# Two Helices on Futalosine Hydrolase: Reading a Binder Interface Residue by Residue

The target is futalosine hydrolase from Saprospiraceae.

Target sequence: MKILLVSATVFELMPTLEYLEKHFETKSFSEFTNGIHSIHPFVTGVGSPLMAFGMGKLHDAPTYDLVIHGGLSGAYNHQFNLGDVVEVVKERWADLGVEEQDGGFTDLVEMELMDGNRIPFSEGWILNKQTKYTTGLKQCTGLTVNKVSGTQKTIDAIKNKYAADVESMEGATLFYACRMWDIPFISIRGISNYVQPRDKSSWKIPEAIEKMNEQIIGMIGKL

Starting design of the binder: MKRKVQKFVYRLFKEGKMSLELVEKFNPVLSTGGPTEEEVERMYRLLEVIEETGDESEMFELLK

This is the structural model for those sequences.
């Protein structure tokens, strides 16, 4: 299989890249092979604009059999533990719209500037429709933001408007790109923090990266 | 050499020898058209300084 391995940062995939260097033949900076599969790391940069541009300009996108997306996420509730690894199967932008005078938020689907039921959308969400590849991970709903919320009022408003589990800065955009390219994909997230007013001292970034990549490596080994 | 710098940064970060703030500054530098070989070699030497002394100041200046 020809596999695209996508993240916003190289560090989010570093343990998998080290695994590939040890167990696969390095063909180039961006290609590893074991004679059966070729793995192509692709690092887009942080945020939806960079993810959209990187995925959109990928001239060989139709040649990939699978996209594996790795990234960190914040959890909206404490049913998740830091270091948990989840599969996100449903995504939406949480801050693509209008802030009203009363502080309310109206998204582009509600404004009828986007058709919430036109491909790749289903009732305003982007669904992962592939059923061929199973991860065994807990499946979750994700939201994508361009601005990480710093106040409990804003966080509560997002939680009340969208019943979602995790938050990232690229997820919905990765989903959109894969759906528009018509490539099967799997989005795996490591839970590095809770979505709360910013307290970076509580974040578990190295642990979340290590645990997430353990699952990615295990999935590559099962293909 | 670029991959060697990436692995070094990640190891120092995982070991608690490099701040998250500094790691985040590598994201745009290493994900674009990229630094020259000379810049990458200088990054590697400054990472050795961070490993030995904990002093991130010269690397912060370089990545400004």
């Amino acid at each position: 299989m020809k596999i695209l391995l996508v993240s916003a940062t190289v560090f989010e995939l570093m343990p998998t890249l080290e695994y590939l260097e040890k167990h696969f033949e390095t063909k180039s900076f961006s290609e590893f092979t074991n004679g059966i599969h070729s793995i192509h790391p692709f690092v887009t940069g942080v945020g939806s604009p960079l993810m959209a541009f990187g995925m959109g300009k990928l001239h060989d996108a139709p040649t990939y059999d699978l996209v594996i997306h790795g990234g960190l996420s914040g959890a909206y509730n404490h049913q998740f533990n830091l270091g948990d690894v989840v599969e996100v199967v449903k995504e939406r932008w949480a801050d693509l719209g209008v802030e009203e005078q009363d502080g309310g938020f109206t998204d582009l689907v509600e404004m009828e500037l986007m058709d919430g039921n036109r491909i790749p959308f289903s009732e305003g969400w982007i669904l992962n429709k592939q059923t061929k590849y199973t991860t065994g991970l807990k499946q979750c709903t994700g939201l994508t933001v361009n601005k990480v919320s710093g106040t409990q009022k804003t966080i509560d408003a997002i939680k009340n408007k969208y019943a979602a589990d995790v938050e990232s800065m690229e997820g919905a955009t990765l989903f959109y790109a894969c759906r528009m390219w018509d490539i099967p994909f799997i989005s795996i997230r490591g839970i590095s923090n809770y979505v709360q007013p910013r307290d970076k001292s509580s974040w578990k970034i190295p642990e979340a990266i290590e645990k997430m990549n353990e699952q990615i490596i295990g999935m590559i080994g099962k293909l | 050499m670029k991959r060697k710098v990436q692995k070094f940064v990640y190891r120092l970060f995982k070991e608690g020898k490099m701040s998250l703030e500094l790691v985040e500054k590598f994201n745009p530098v290493l994900s674009t058209g990229g630094p020259t070989e000379e810049e990458v070699e200088r990054m590697y030497r400054l990472l050795e300084v961070i490993e030995e002394t904990g002093d991130e100041s010269e690397m912060f200046e370089l990545l400004k």

Every structure and every binding outcome described here was computed by a model, and none was measured in an experiment.

## Helix 1 at F11, helix 2 at K200

The first mutant carried V9P, in helix 1 of the binder. It was predicted to bind far more weakly than the starting design, which therefore remained the working design. V9 had rested against the target's F11, one nonpolar side chain against another. The model found no reliable placement for the mutant, so its contacts can't be compared. A likely reason is that proline fits poorly inside a helix, and helix 1 supplies much of this interface.

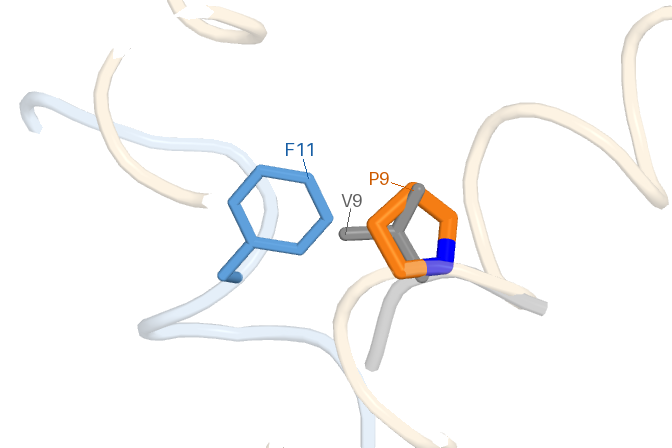
V9P laid onto the earlier design's pose, with the old side chain in gray, the new one in orange and the target's F11 in blue. Dashes in these pictures mark polar contacts in a single prediction; only those that persist from model to model count as bonds in the text.

Next came E24K, in helix 2. This mutant also ranked far worse than the working design by the model, and it was set aside. E24 had only a marginal contact with the target's K200, but the two charges were opposite. Lysine puts a positive charge near another positive charge, and that repulsion may be why the model could not place the mutant with confidence.

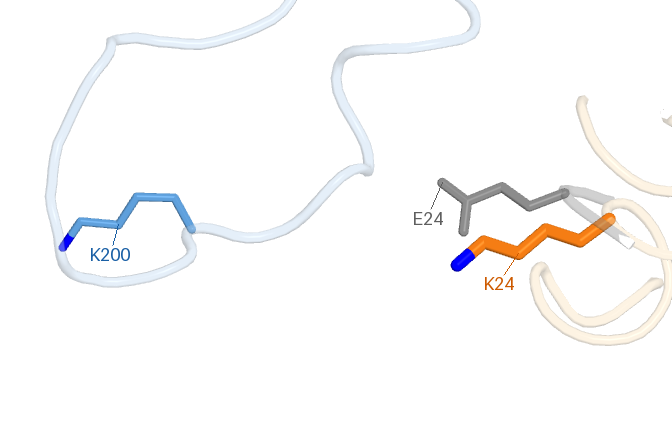
E24K in helix 2, shown with the target's K200.

## Helices 3 and 4

F60M changed a residue in helix 4, and the predicted binding stayed about the same. Neither F60 nor M60 kept a lasting contact with the target. With the side chain away from the interface, a small effect is unsurprising. The substitution was not carried forward.

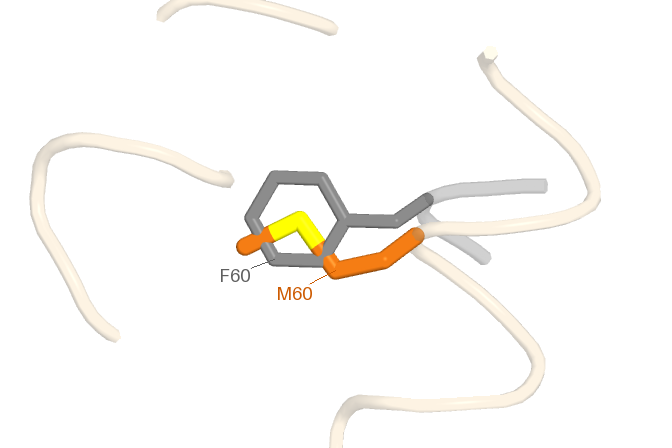
F60M in helix 4, with no target residue close enough to be drawn.

E51D, in helix 3, likewise left the modelled binding essentially level, and the working design stayed as it was. Aspartate keeps glutamate's negative charge on a shorter side chain, and neither residue held a contact with the target. The binder's K2 did gain packing against the target's F29, but this brought no clear predicted benefit.

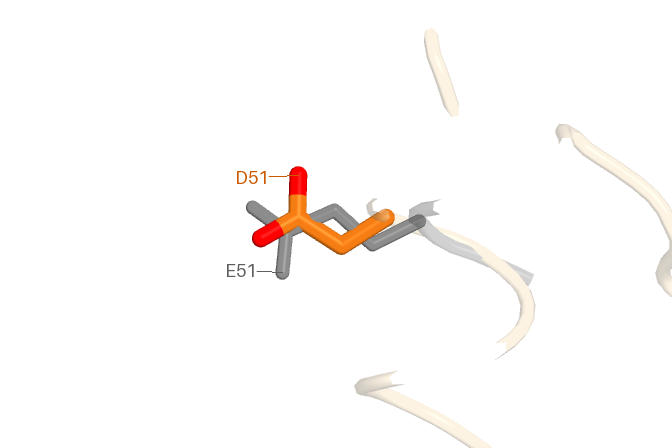
E51D in helix 3, with no target residue close enough to be drawn.

## Helix 1 beside E21, F11 and V10

R3M, near the start of helix 1, was less likely to bind than the working design, by the model. R3 had done three things: it formed a salt bridge with the target's E21, its side chain hydrogen-bonded to the backbone of F29, and it packed on the F29 ring. M3 still packed on F29 and added L17, while the binder's N27 gained contact with F11. Methionine has no charge to offer E21, so the lost polar contacts probably outweighed the added nonpolar ones.

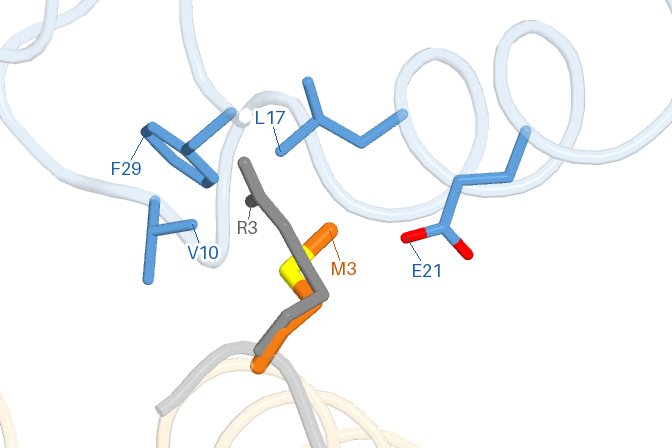
R3M in helix 1, shown with the target's V10, L17, E21 and F29.

Y10L, further along the same helix, brought a large predicted loss. Y10 had packed against the target's F11, M14, P15 and I209 and had also hydrogen-bonded to E210. Leucine is nonpolar but has neither the aromatic ring nor the hydroxyl, so it can't fill both roles. The model gave no dependable pose for the mutant, which leaves this reason an inference.

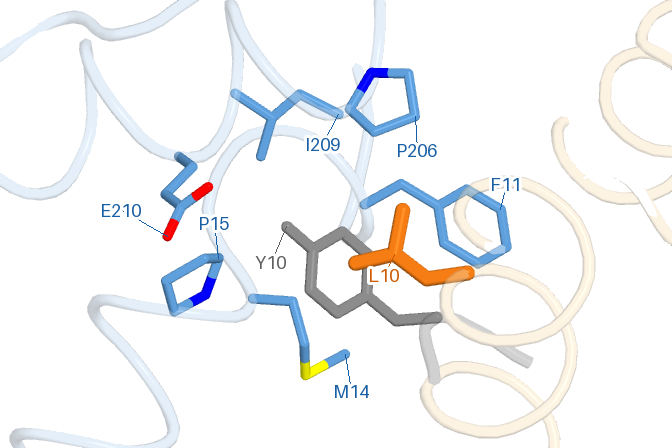
Y10L in helix 1, shown with the target's F11, M14, P15, P206, I209 and E210.

Q6I put a nonpolar side chain where Q6 had packed on the target's V10. Isoleucine beside valine might look like a sensible match, yet the mutant ranked far worse in the model. No trustworthy pose came with it, and the known contacts do not explain the result. The starting design was still the working design.

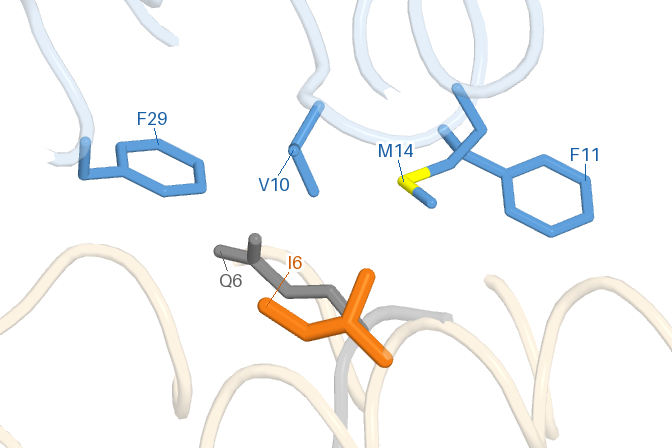
Q6I in helix 1, shown with the target's V10, F11, M14 and F29.

## Helix 2 and helix 1 around F11 and V10

F26L, in helix 2, was predicted to bind far more tightly, and it became part of the working design. F26 had packed on the target's F11, whereas L26 held no lasting contact with the target. The gains appeared in its neighbors: N27 and L30 now packed on F11, and the side chain of S31 hydrogen-bonded to the backbone of V10. Leucine is smaller than phenylalanine, which may have let the rest of helix 2 come into contact.

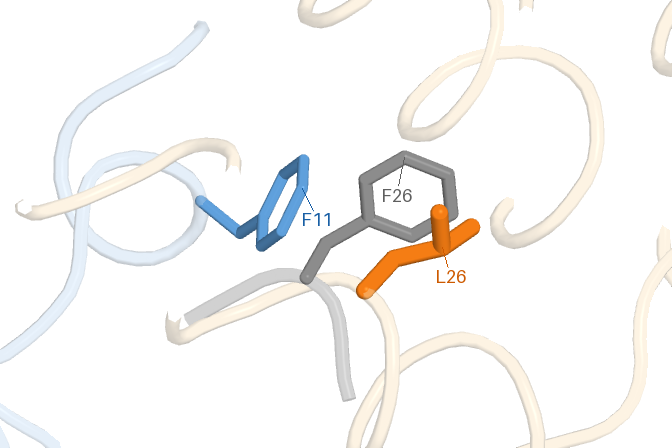
F26L in helix 2, shown with the target's F11.

Q6N was tried on this new working design, in which Q6 touched both V10 and M14 of the target. The modelled interface deteriorated severely, and the substitution was dropped. Asparagine has the same amide group as glutamine on a shorter side chain, so reduced reach is a possible cause. Without a confident pose, that could not be checked.

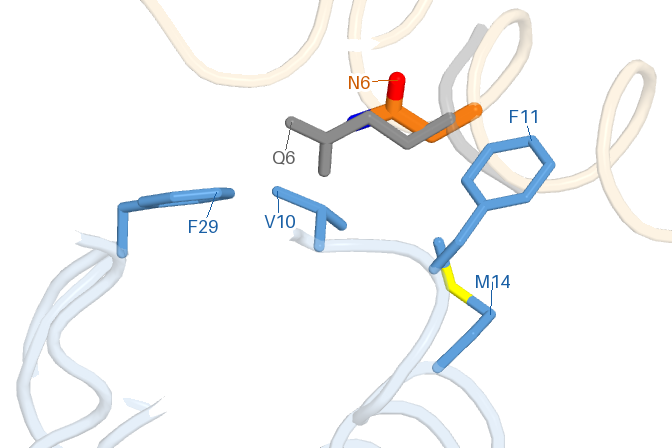
Q6N in helix 1, shown with the target's V10, F11, M14 and F29.

V23Y, in helix 2, gave a predicted gain over the working design and was kept, so the working design now carried F26L/V23Y. Both V23 and Y23 packed on the target's F11, but tyrosine offers a larger, aromatic surface to that ring, which probably helped. The surroundings shifted as well. Y10 gained contact with F11 and S31 with T9, while R3 lost its hydrogen bond to the F29 backbone, L20 its packing on I205 and S31 its packing on V10.

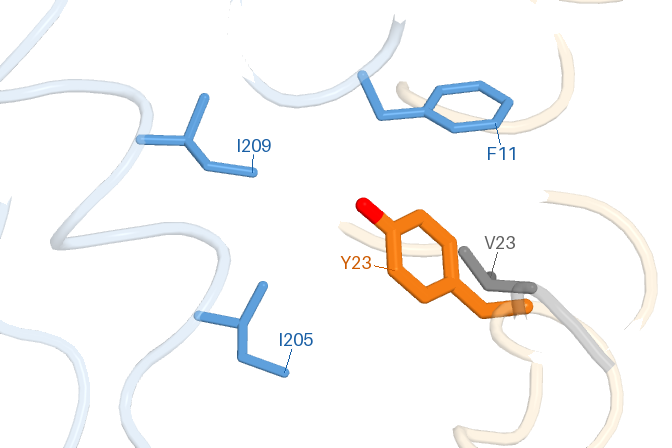
V23Y in helix 2, shown with the target's F11, I205 and I209.

## Helix 1 from F13 back to R3

F13N was predicted to bind far more weakly than the working design. F13 had packed on the target's I205 and P206, and N13 kept no lasting contact with either. A small polar side chain is a poor substitute for an aromatic one on a nonpolar patch. Nearby, K14 lost packing on P206 and E210, and L20 lost K200. New contacts from K2 to F29 and from R3 to L17 and E21 did not make up the difference.

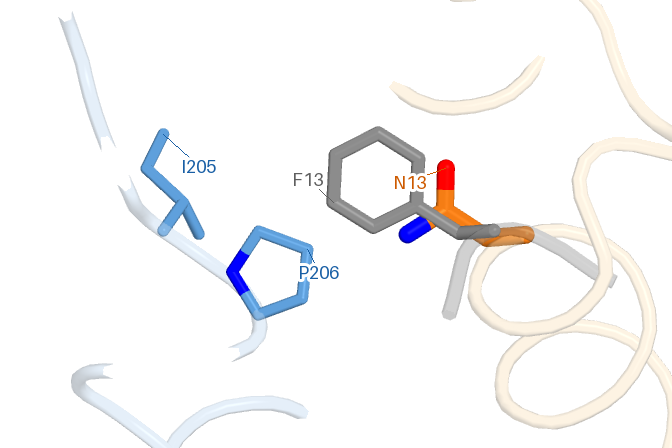
F13N in helix 1, shown with the target's I205 and P206.

Q6R ranked worse than the working design in the model, though the drop was smaller than for the other two substitutions at this position. R6 kept the contact with the target's V10 and added M14. Meanwhile, R3 lost its packing on F29 and K7 its packing on E18. The losses at these neighbors may account for the result, since R6 itself made more contact than Q6 had.

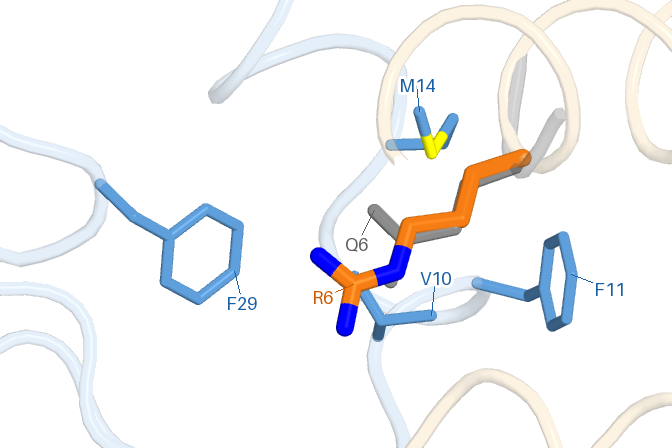
Q6R in helix 1, shown with the target's V10, F11, M14 and F29.

R3W also brought a predicted loss, and the working design was unchanged. W3 packed on the target's L17, F29 and F32, a broader nonpolar contact than R3 had made, and Q6 gained F11. Against that, the salt bridge to E21 was gone, and T32 no longer packed on V43. As with R3M, extra packing seems not to have replaced the positive charge.

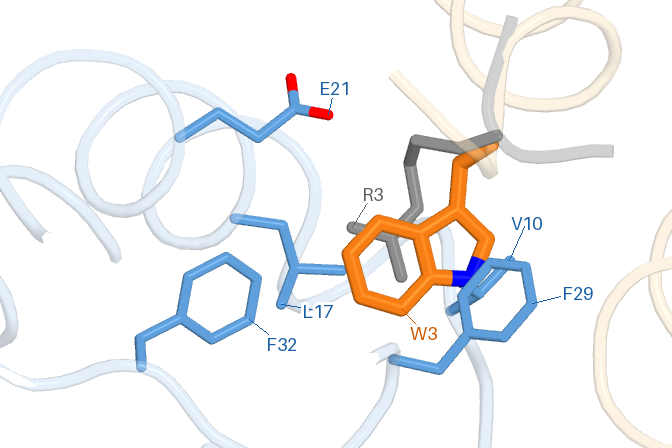
R3W in helix 1, shown with the target's V10, L17, E21, F29 and F32.

Y10I was much less likely to bind, by the model. I10 still packed on the target's F11 and M14, but contact with P15 and I209 disappeared, as did the hydrogen bond to E210. K14 also lost its salt bridge and packing with E210, and R3 its packing on F29. New contacts from R3 and K7 to M14, and from Q6 to F11, did not compensate. Isoleucine, like leucine, lacks tyrosine's ring and hydroxyl.

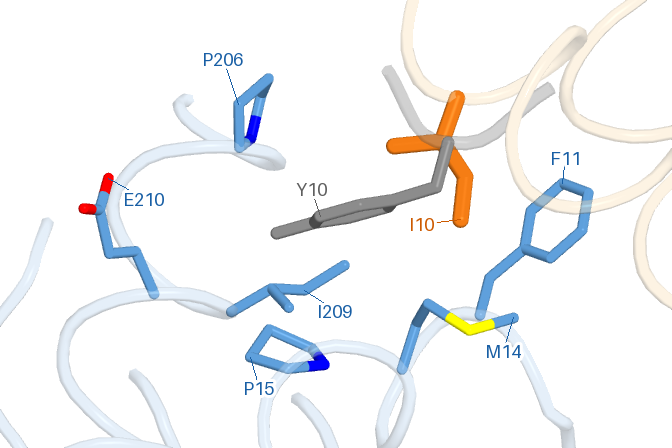
Y10I in helix 1, shown with the target's F11, M14, P15, P206, I209 and E210.

R3E reversed the charge at position 3, and the mutant was predicted to bind more weakly than the working design. E3 kept the packing on the target's F29 but lost the salt bridge to E21. Two negative charges near each other should repel, which fits the result. K7 also lost its packing on E18.

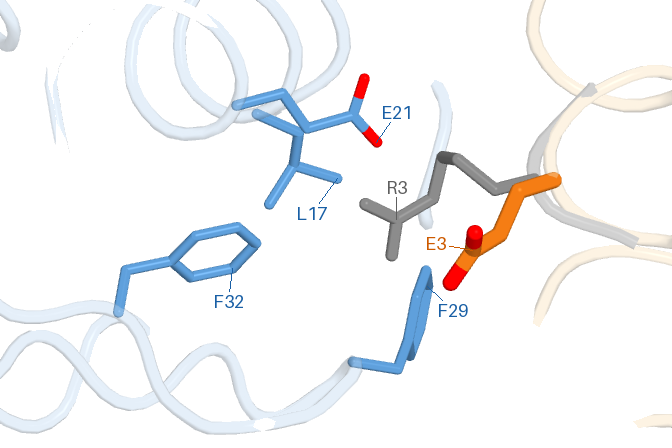
R3E in helix 1, shown with the target's L17, E21, F29 and F32.

K7L caused a severe predicted loss. K7 had packed on the target's E18 and formed a salt bridge with E21. L7 touched M14, E18 and E21, but a nonpolar side chain cannot pair with their acidic groups. R3 lost its own salt bridge to E21, even as it gained L17 and a side-chain hydrogen bond to the F29 backbone, and Y10 lost F11 and I209. The working design stayed at F26L/V23Y.

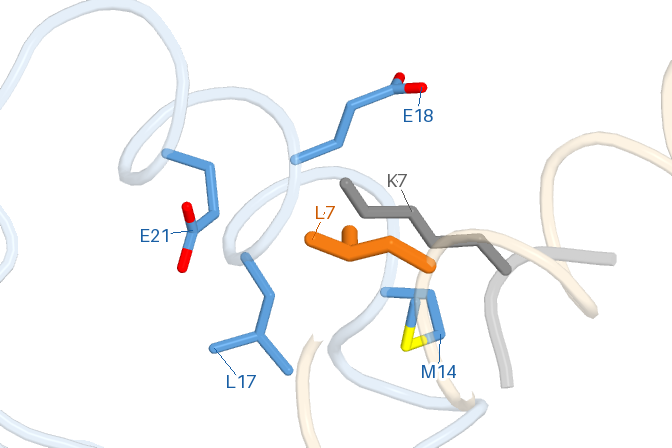
K7L in helix 1, shown with the target's M14, L17, E18 and E21.

The best design overall was therefore the starting design with F26L/V23Y, predicted to bind far more tightly than the start.

Final design: MKRKVQKFVYRLFKEGKMSLELYEKLNPVLSTGGPTEEEVERMYRLLEVIEETGDESEMFELLK

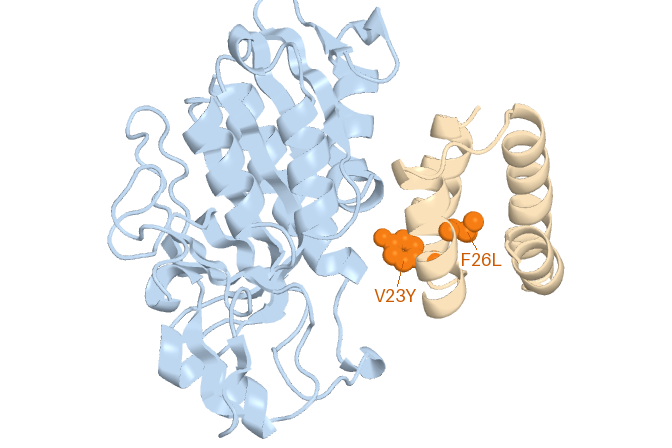
The whole final complex, with the target in pale blue, the binder in pale orange and the side chains that differ from the start as orange spheres.

## What this target wants from a binder

The predictions favor a helix 1 that pairs positive charge with the target's acidic E18 and E21. Arginine was preferred at position 3 over methionine, tryptophan and glutamate, and lysine at position 7 over leucine. Added nonpolar contact did not rescue either site.

Further along, tyrosine is favored at position 10, where it combines packing with a hydrogen bond to E210; leucine and isoleucine both fell far short. An aromatic side chain at position 13 suits I205 and P206 better than asparagine. Glutamine remains the best choice tested at position 6, though no single reason covers isoleucine, asparagine and arginine. Proline is best avoided at position 9.

In helix 2, the predictions favor leucine at position 26 and tyrosine at position 23, facing F11. Each was tested as a single substitution, although the neighboring contacts shifted too. Position 24 should not be lysine, given K200 nearby. Positions 51 and 60, away from the target, mattered little in the one substitution tried at each.